# Editing a nanobody against a 2Fe-2S iron-sulfur cluster binding domain-containing protein

The target is a 2Fe-2S iron-sulfur cluster binding domain-containing protein.

Target sequence: MAESGKLHAASLAPSGRGFAAPAEQTLLLSALAAGIALPHACRNGTCRSCLRPLHEGAVTYRIEWPGLLPEERASGAWVLPCVAYPCSDVVLGD

Starting nanobody, numbered sequentially along the chain: EVQLVESGGGVVQPGGSLRLSCAASGFTFSNYADYWYRQAAGIERELIAAINNNGITYYVDSVKGRFTISRDNSENTMYLQMNSLRAEDTGLYYCARPAYSGSGIYISAKLIWGQGTLVTVSS

Backbone model:
């Protein structure tokens, strides 16, 4: 059962920067609140300008059609922080 | 390789205060995000506080207003000031920090953990 309100560690590699990411907030918003700029085109939920590697951890999407190719989604190696919510501690690519 | 050592745990009465420290050594980043986790008996380890290099902090609701995370980058040391302690705060406290190896597309990255320091709050 998912734990509502849980706070996860979210880190960037190789810089080592990071932030706290509530499970109910997108990774992009959490990064911006921590003063970490991630590329984004915040006009819709299918923006691929934020696309980056997911080195560790898991995310979920609350929209039906995130802007990931089927291969990208199946691999688990890519993430769209603008619409992704953390399910665990995560490590993203810079 | 970065290594983390927590200290400052102990036995304290309800309403009391403790200050935990987390010293990092070995290979270090200049811009660190640092985290405190807590593990109470029968509960999975949970993130309770975080601080980035810019001083932006996060706290879970159960500790907000009572705990303060801080860091001294010149000493590569992080702190958790715990005030108004309650029995529910009893547990093993861990610090964590991101670490990586490799370069370019061959990066391997994860959080690394200390050994933990025990905090017991009992009357």

Every structure and every effect on binding here is a computer prediction, not a measurement.

## CDR1 and its neighbouring loops

Q: Binder Y100, in CDR3, rests against target P14. What does Y100→H do?

A: It is predicted to be harmless but brings no gain, so the starting design remains the parent sequence. H100 only grazes target P14 and S15, while binder Y35 loses a hydrogen bond to target S11 and binder L111 stops leaning on target D89. Tyrosine seems dispensable here.

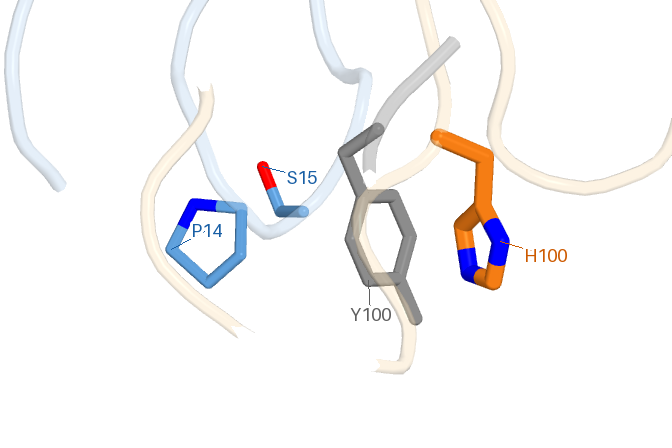
Y100→H beside target P14 and S15, with the old binder laid onto the new pose, the old side chain gray, the new one orange and target residues blue. Dashes in these pictures mark polar contacts in a single prediction; the text counts only contacts that most of the models share.

Q: Binder A33, in CDR1, forms a backbone-to-backbone hydrogen bond with target G16 and lies against target G18. In CDR2, I56 brushes target A34. How does A33→H/I56→W fare?

A: Computed binding goes down sharply, and the variant cannot be placed reliably. Histidine may crowd the close backbone pairing, though the bulky tryptophan could also be responsible.

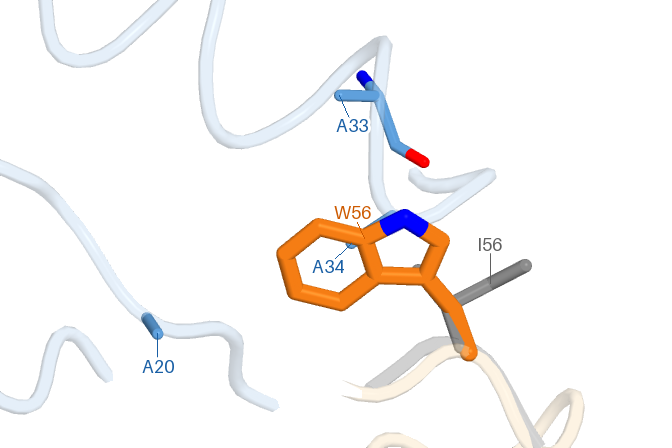
I56→W laid onto the parent's pose, near target A20, A33 and A34.

Q: Binder F29 and A50 have no steady target contact, N31 skims target S15 to R17, and Y100 meets target P14. What about F29→H/N31→Q/A50→L/Y100→R?

A: The set is predicted to be very harmful. No dependable complex emerges, so contacts cannot identify the cause.

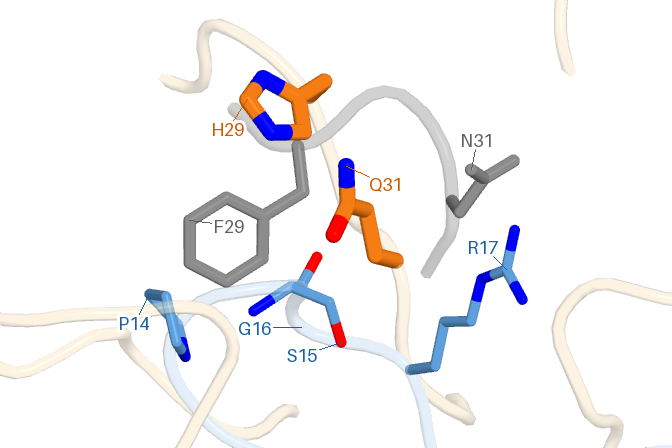
N31→Q and F29→H laid onto the parent's pose, near target P14 to R17.

Q: Binder A33 pairs with target G16, and I107 in CDR3 touches target P14. What follows from A33→P/I107→F?

A: The variant underperforms badly in silico, with no trustworthy pose. Proline lacks a backbone amide hydrogen and could disrupt the pairing, although its effect is not isolated.

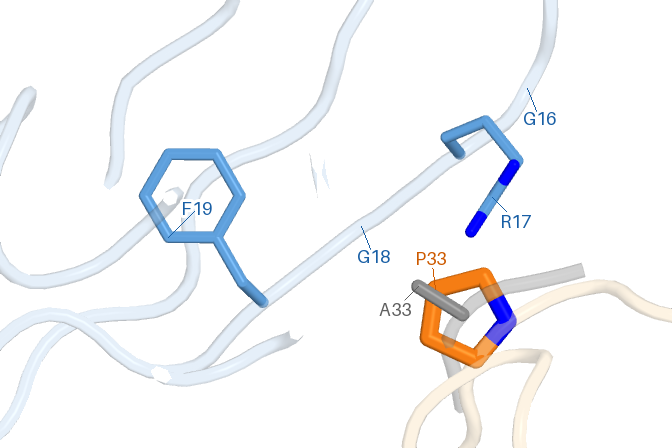
A33→P beside target G16 to F19.

Q: Binder Y35, in CDR1, lies against target A9 and hydrogen bonds to target S11 and the backbone of target A10. What happens with Y35→K?

A: Computed binding falls steeply, and the binder's placement becomes uncertain. A flexible, charged lysine probably cannot replace a ring that both covers the strand and positions a hydroxyl.

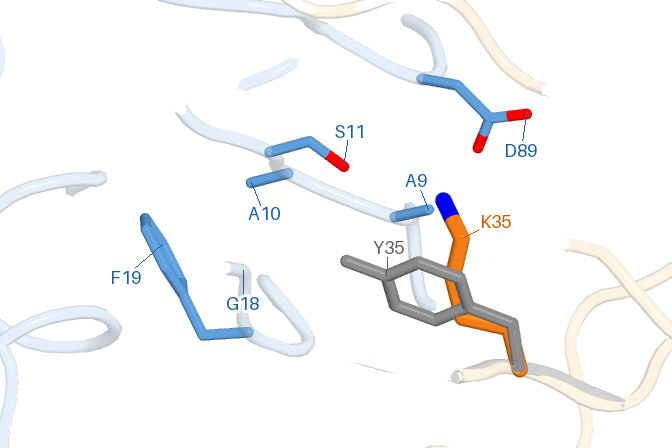
Y35→K laid onto the parent's pose, near target A9, A10 and S11.

## CDR3 and the CDR2 edge

Q: Neither A99 nor Y106, in the binder's CDR3, contacts the target steadily. What does A99→P/Y106→R do?

A: The pair is predicted to be helpful and enters the parent sequence. P99 meets target V91, while R106 has no steady partner. Binder N54 gains a hydrogen bond to the backbone of target A34, although packing loosens between Y100 and target P14, and between L111 and target D89. Proline may supply a nonpolar contact and stiffen the loop, but either edit could contribute.

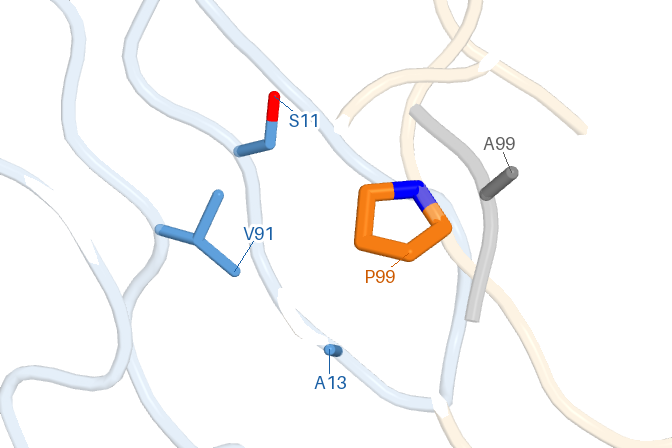
A99→P beside target S11, A13 and V91.

Q: Binder Y58, in CDR2, sits against target A20. How does Y58→T compare?

A: Computed binding goes up, and the edit is kept. T58 touches both target L7 and A20, while framework V60 loses contact with target L7. A compact, branched side chain apparently fits this nonpolar patch better than a large ring.

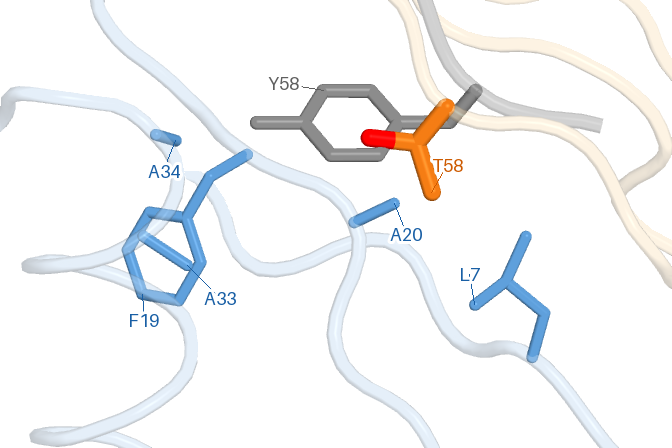
Y58→T beside target L7, F19 and A20.

Q: Binder N53, also in CDR2, leans on target R17. What about N53→W?

A: It is predicted to be strongly harmful, leaving no reliable pose. The indole may be too bulky for the space beside the arginine.

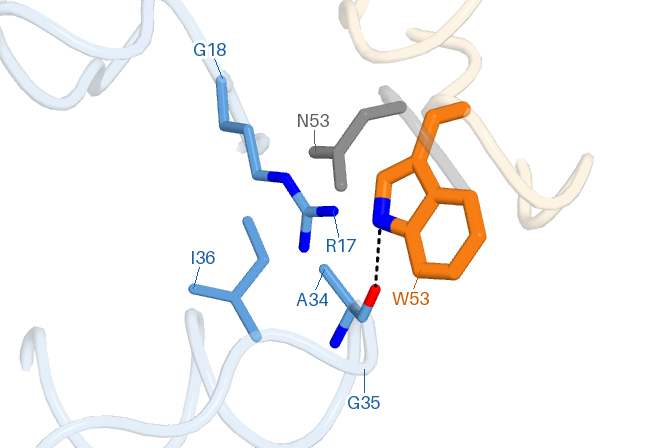
N53→W beside target R17, G18 and A34 to I36.

Q: Binder A33 pairs with target G16, and N54 hydrogen bonds to the backbone of target A34 and G35. Binder P98 covers target S11 and G16, and P99 meets target V91. What does A33→P/N54→Q/P98→V/P99→E do?

A: Computed binding drops far below that of the parent sequence, and the complex is poorly defined. Disturbed backbone pairing in CDR1 and a looser CDR3 are both plausible causes.

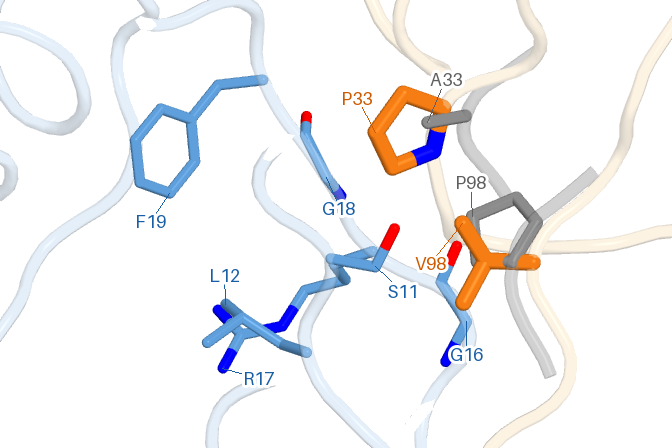
A33→P and P98→V laid onto the parent's pose, near target S11 and G16 to F19.

Q: Binder I56 rests on target A34, and L111 in CDR3 just reaches target S11 and D89. How does I56→L/L111→T fare?

A: It underperforms in silico. L56 still meets target A34, and T111 grazes target V91. Binder N54 loses its bond to target G35, and K110 its packing against target E56, suggesting that both loops shift.

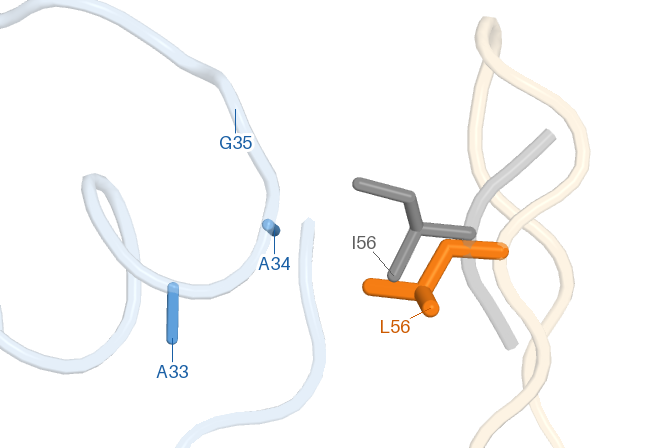
I56→L beside target A33, A34 and G35.

Q: Binder P99 lies against target V91. What is the effect of P99→D?

A: Computed binding goes down. D99 finds no steady partner, and although Y100 regains target P14, binder A109 leaves target H55 and K110 loses its packing and salt bridge with target E56. Proline probably suits the nonpolar valine better and helps position the rest of CDR3.

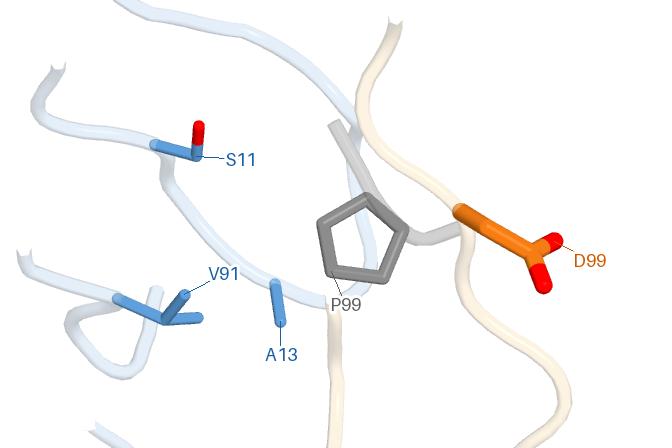
P99→D beside target S11, A13 and V91.

Q: Binder Y32 covers target G16, A50 grazes target A20, Y100 skims target P14, and R106 lacks a steady contact. What about Y32→F/A50→D/Y100→F/R106→G?

A: The combination is predicted to be very harmful and yields no credible placement. A buried charge at position 50 or added flexibility at 106 might be responsible, but neither is tested alone.

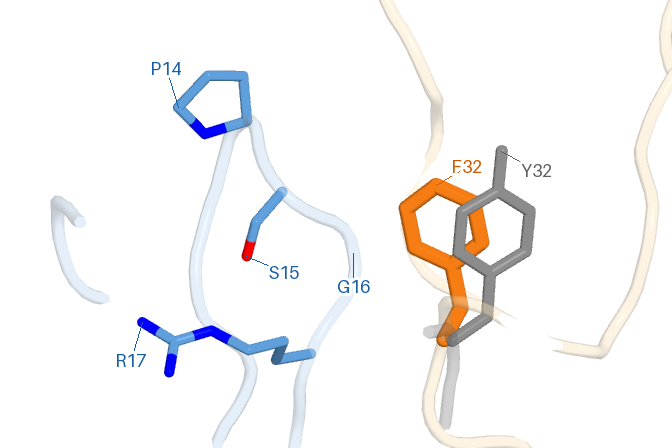
Y32→F laid onto the parent's pose, near target P14 to R17.

## Around target P14, R17 and A34

Q: Binder N53 touches target R17, N54 bonds to the backbone of target A34 and G35, I56 meets target A34, and S101 in CDR3 meets target P14. What does N53→D/N54→Q/I56→V/S101→W do?

A: It outperforms in silico and becomes the parent sequence. D53 adds a salt bridge to target R17, and W101 spreads across target A13, P14 and H55. Q54 trades the backbone bonds for packing against target G35, while V56 stays on target A34. Binder Y35 and N52 gain hydrogen bonds to the backbone of target A10 and G18, respectively. Charge pairing and the broad indole are likely contributors, though no edit is isolated.

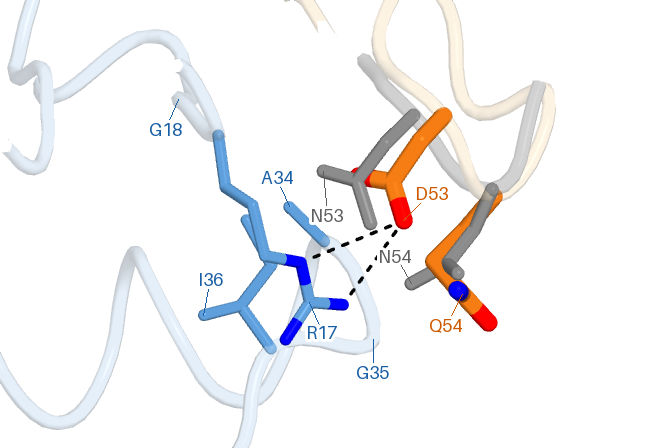
N54→Q and N53→D beside target R17, G18 and A34 to I36.

Q: Binder V56 meets target A34, T58 touches target L7 and A20, W101 covers target A13, P14 and H55, and R106 now hydrogen bonds to target H55. What follows from V56→I/T58→Y/W101→S/R106→Y?

A: Computed binding falls sharply with these starting residues restored. I56 only brushes target A34, S101 scarcely reaches target P14, and Y106 has no steady contact. Y58 keeps target A20 but cedes target L7 to binder V60. Binder N52 loses its bond to target G18, and Q54 leaves target G35. The cost probably reflects thinner contact across both loops.

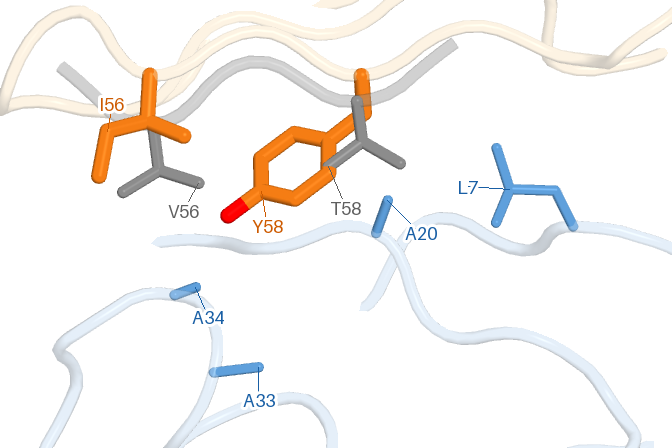
T58→Y and V56→I beside target L7, A20, A33 and A34.

Q: Binder N52, in CDR2, hydrogen bonds to the backbone of target G18 and A34, while W101 spans target A13, P14 and H55. How does N52→E/W101→Y compare?

A: It underperforms by a wide margin in silico. E52 touches target A34 without those bonds, and Y101 keeps target A13 and P14 but misses the histidine. Binder Y32 and Q54 also lose their packing against target G16 and G35, respectively. Glutamate lacks asparagine's donor group and tyrosine is smaller than tryptophan, so both edits may matter.

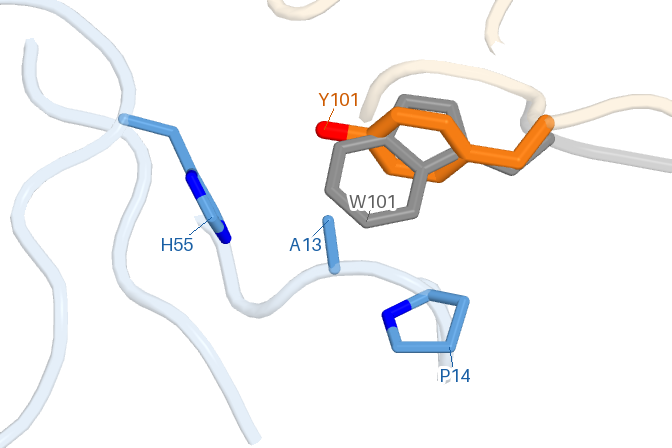
W101→Y beside target A13, P14 and H55.

## Hydrogen bonds along the target's strands

Q: Binder Y35 lies on target A9 and bonds to target S11 and the backbone of target A10. What does Y35→R do?

A: It is predicted to be very harmful. R35 retains target A9 and S11 but loses the backbone bond, while binder A109 picks up target E56. As with lysine, a flexible cation seems a poor substitute for the ring, even when some contacts survive.

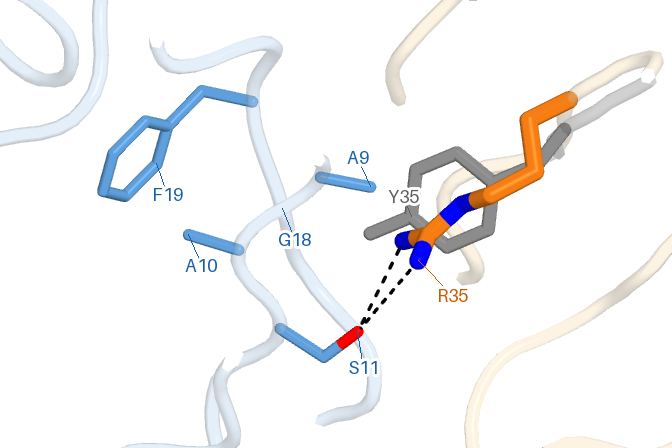
Y35→R beside target A9, A10 and S11.

Q: With binder Y35 on target A9 to S11, and D53 salt-bridged to target R17, what about Y35→R/D53→S?

A: Computed binding goes far down, and no clear pose remains. Serine cannot form the salt bridge, but Y35→R is already very costly alone, so the serine's share is unknown.

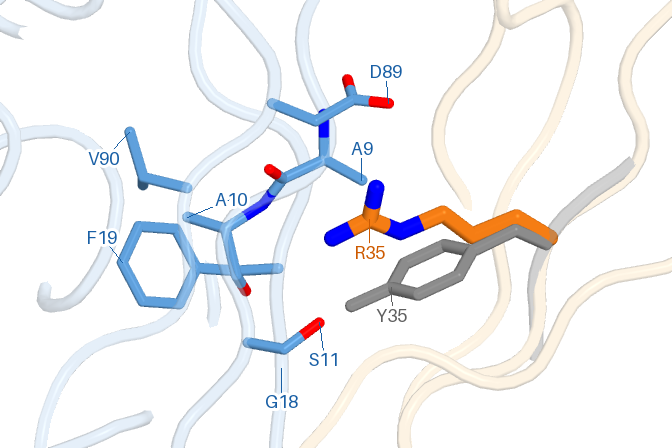
Y35→R laid onto the parent's pose, near target A9 to S11 and D89.

Q: Binder N52 bridges the backbone of target G18 and A34. What happens with N52→H?

A: The variant underperforms in silico. H52 touches target A34 and keeps that bond, but loses the one to target G18. Binder Y35 also loses its bond to target A10, and Q54 its contact with target G35. The ring probably cannot reproduce the small amide's bridging geometry.

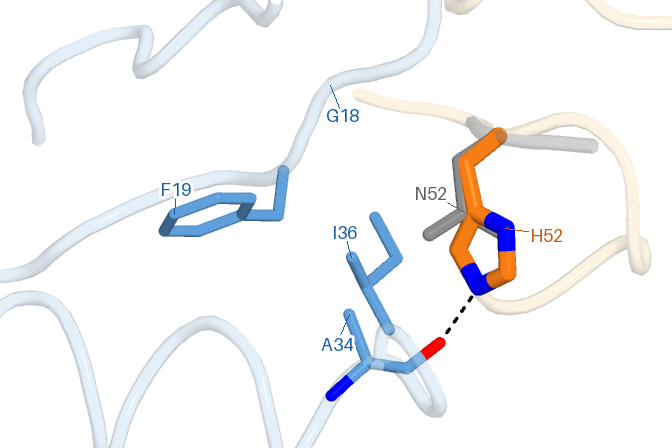
N52→H beside target G18, F19, A34 and I36.

## The whole interface

The best design carries N53→D/N54→Q/I56→V/Y58→T/A99→P/S101→W/Y106→R. It far outperforms the starting nanobody in silico, and its interface is predicted with moderate confidence.

Final sequence: EVQLVESGGGVVQPGGSLRLSCAASGFTFSNYADYWYRQAAGIERELIAAINDQGVTTYVDSVKGRFTISRDNSENTMYLQMNSLRAEDTGLYYCARPPYWGSGIRISAKLIWGQGTLVTVSS

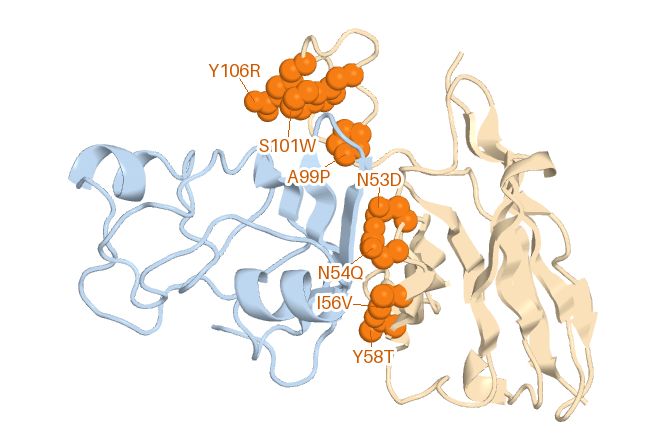
The final complex, with the target pale blue, the binder pale orange and side chains that differ from the start as orange spheres.

The predictions favor keeping a close fit to the target's strands: tyrosine at binder position 35 against target A9 to S11, and probably a small residue at 33 that can pair with the backbone of target G16. Binder P98 covers target S11 and G16, while framework Y37, E44 and L47, none of them varied, meet target D89, K6 and L7 to A9, respectively.

In CDR2, they favor asparagine at 52 to bridge the target's backbone and compact threonine at 58 beside target L7 and A20. In CDR3, they favor proline at 99 against target V91. Aspartate at 53 opposite target R17, tryptophan at 101 across target A13, P14 and H55, and arginine at 106 near target H55 also belong to the favored design, though their support comes from grouped edits.

The predictions argue against lysine or arginine at binder position 35, histidine at 52, tryptophan at 53 and aspartate at 99. Less directly, they also discourage glutamate at 52 and proline or histidine at 33.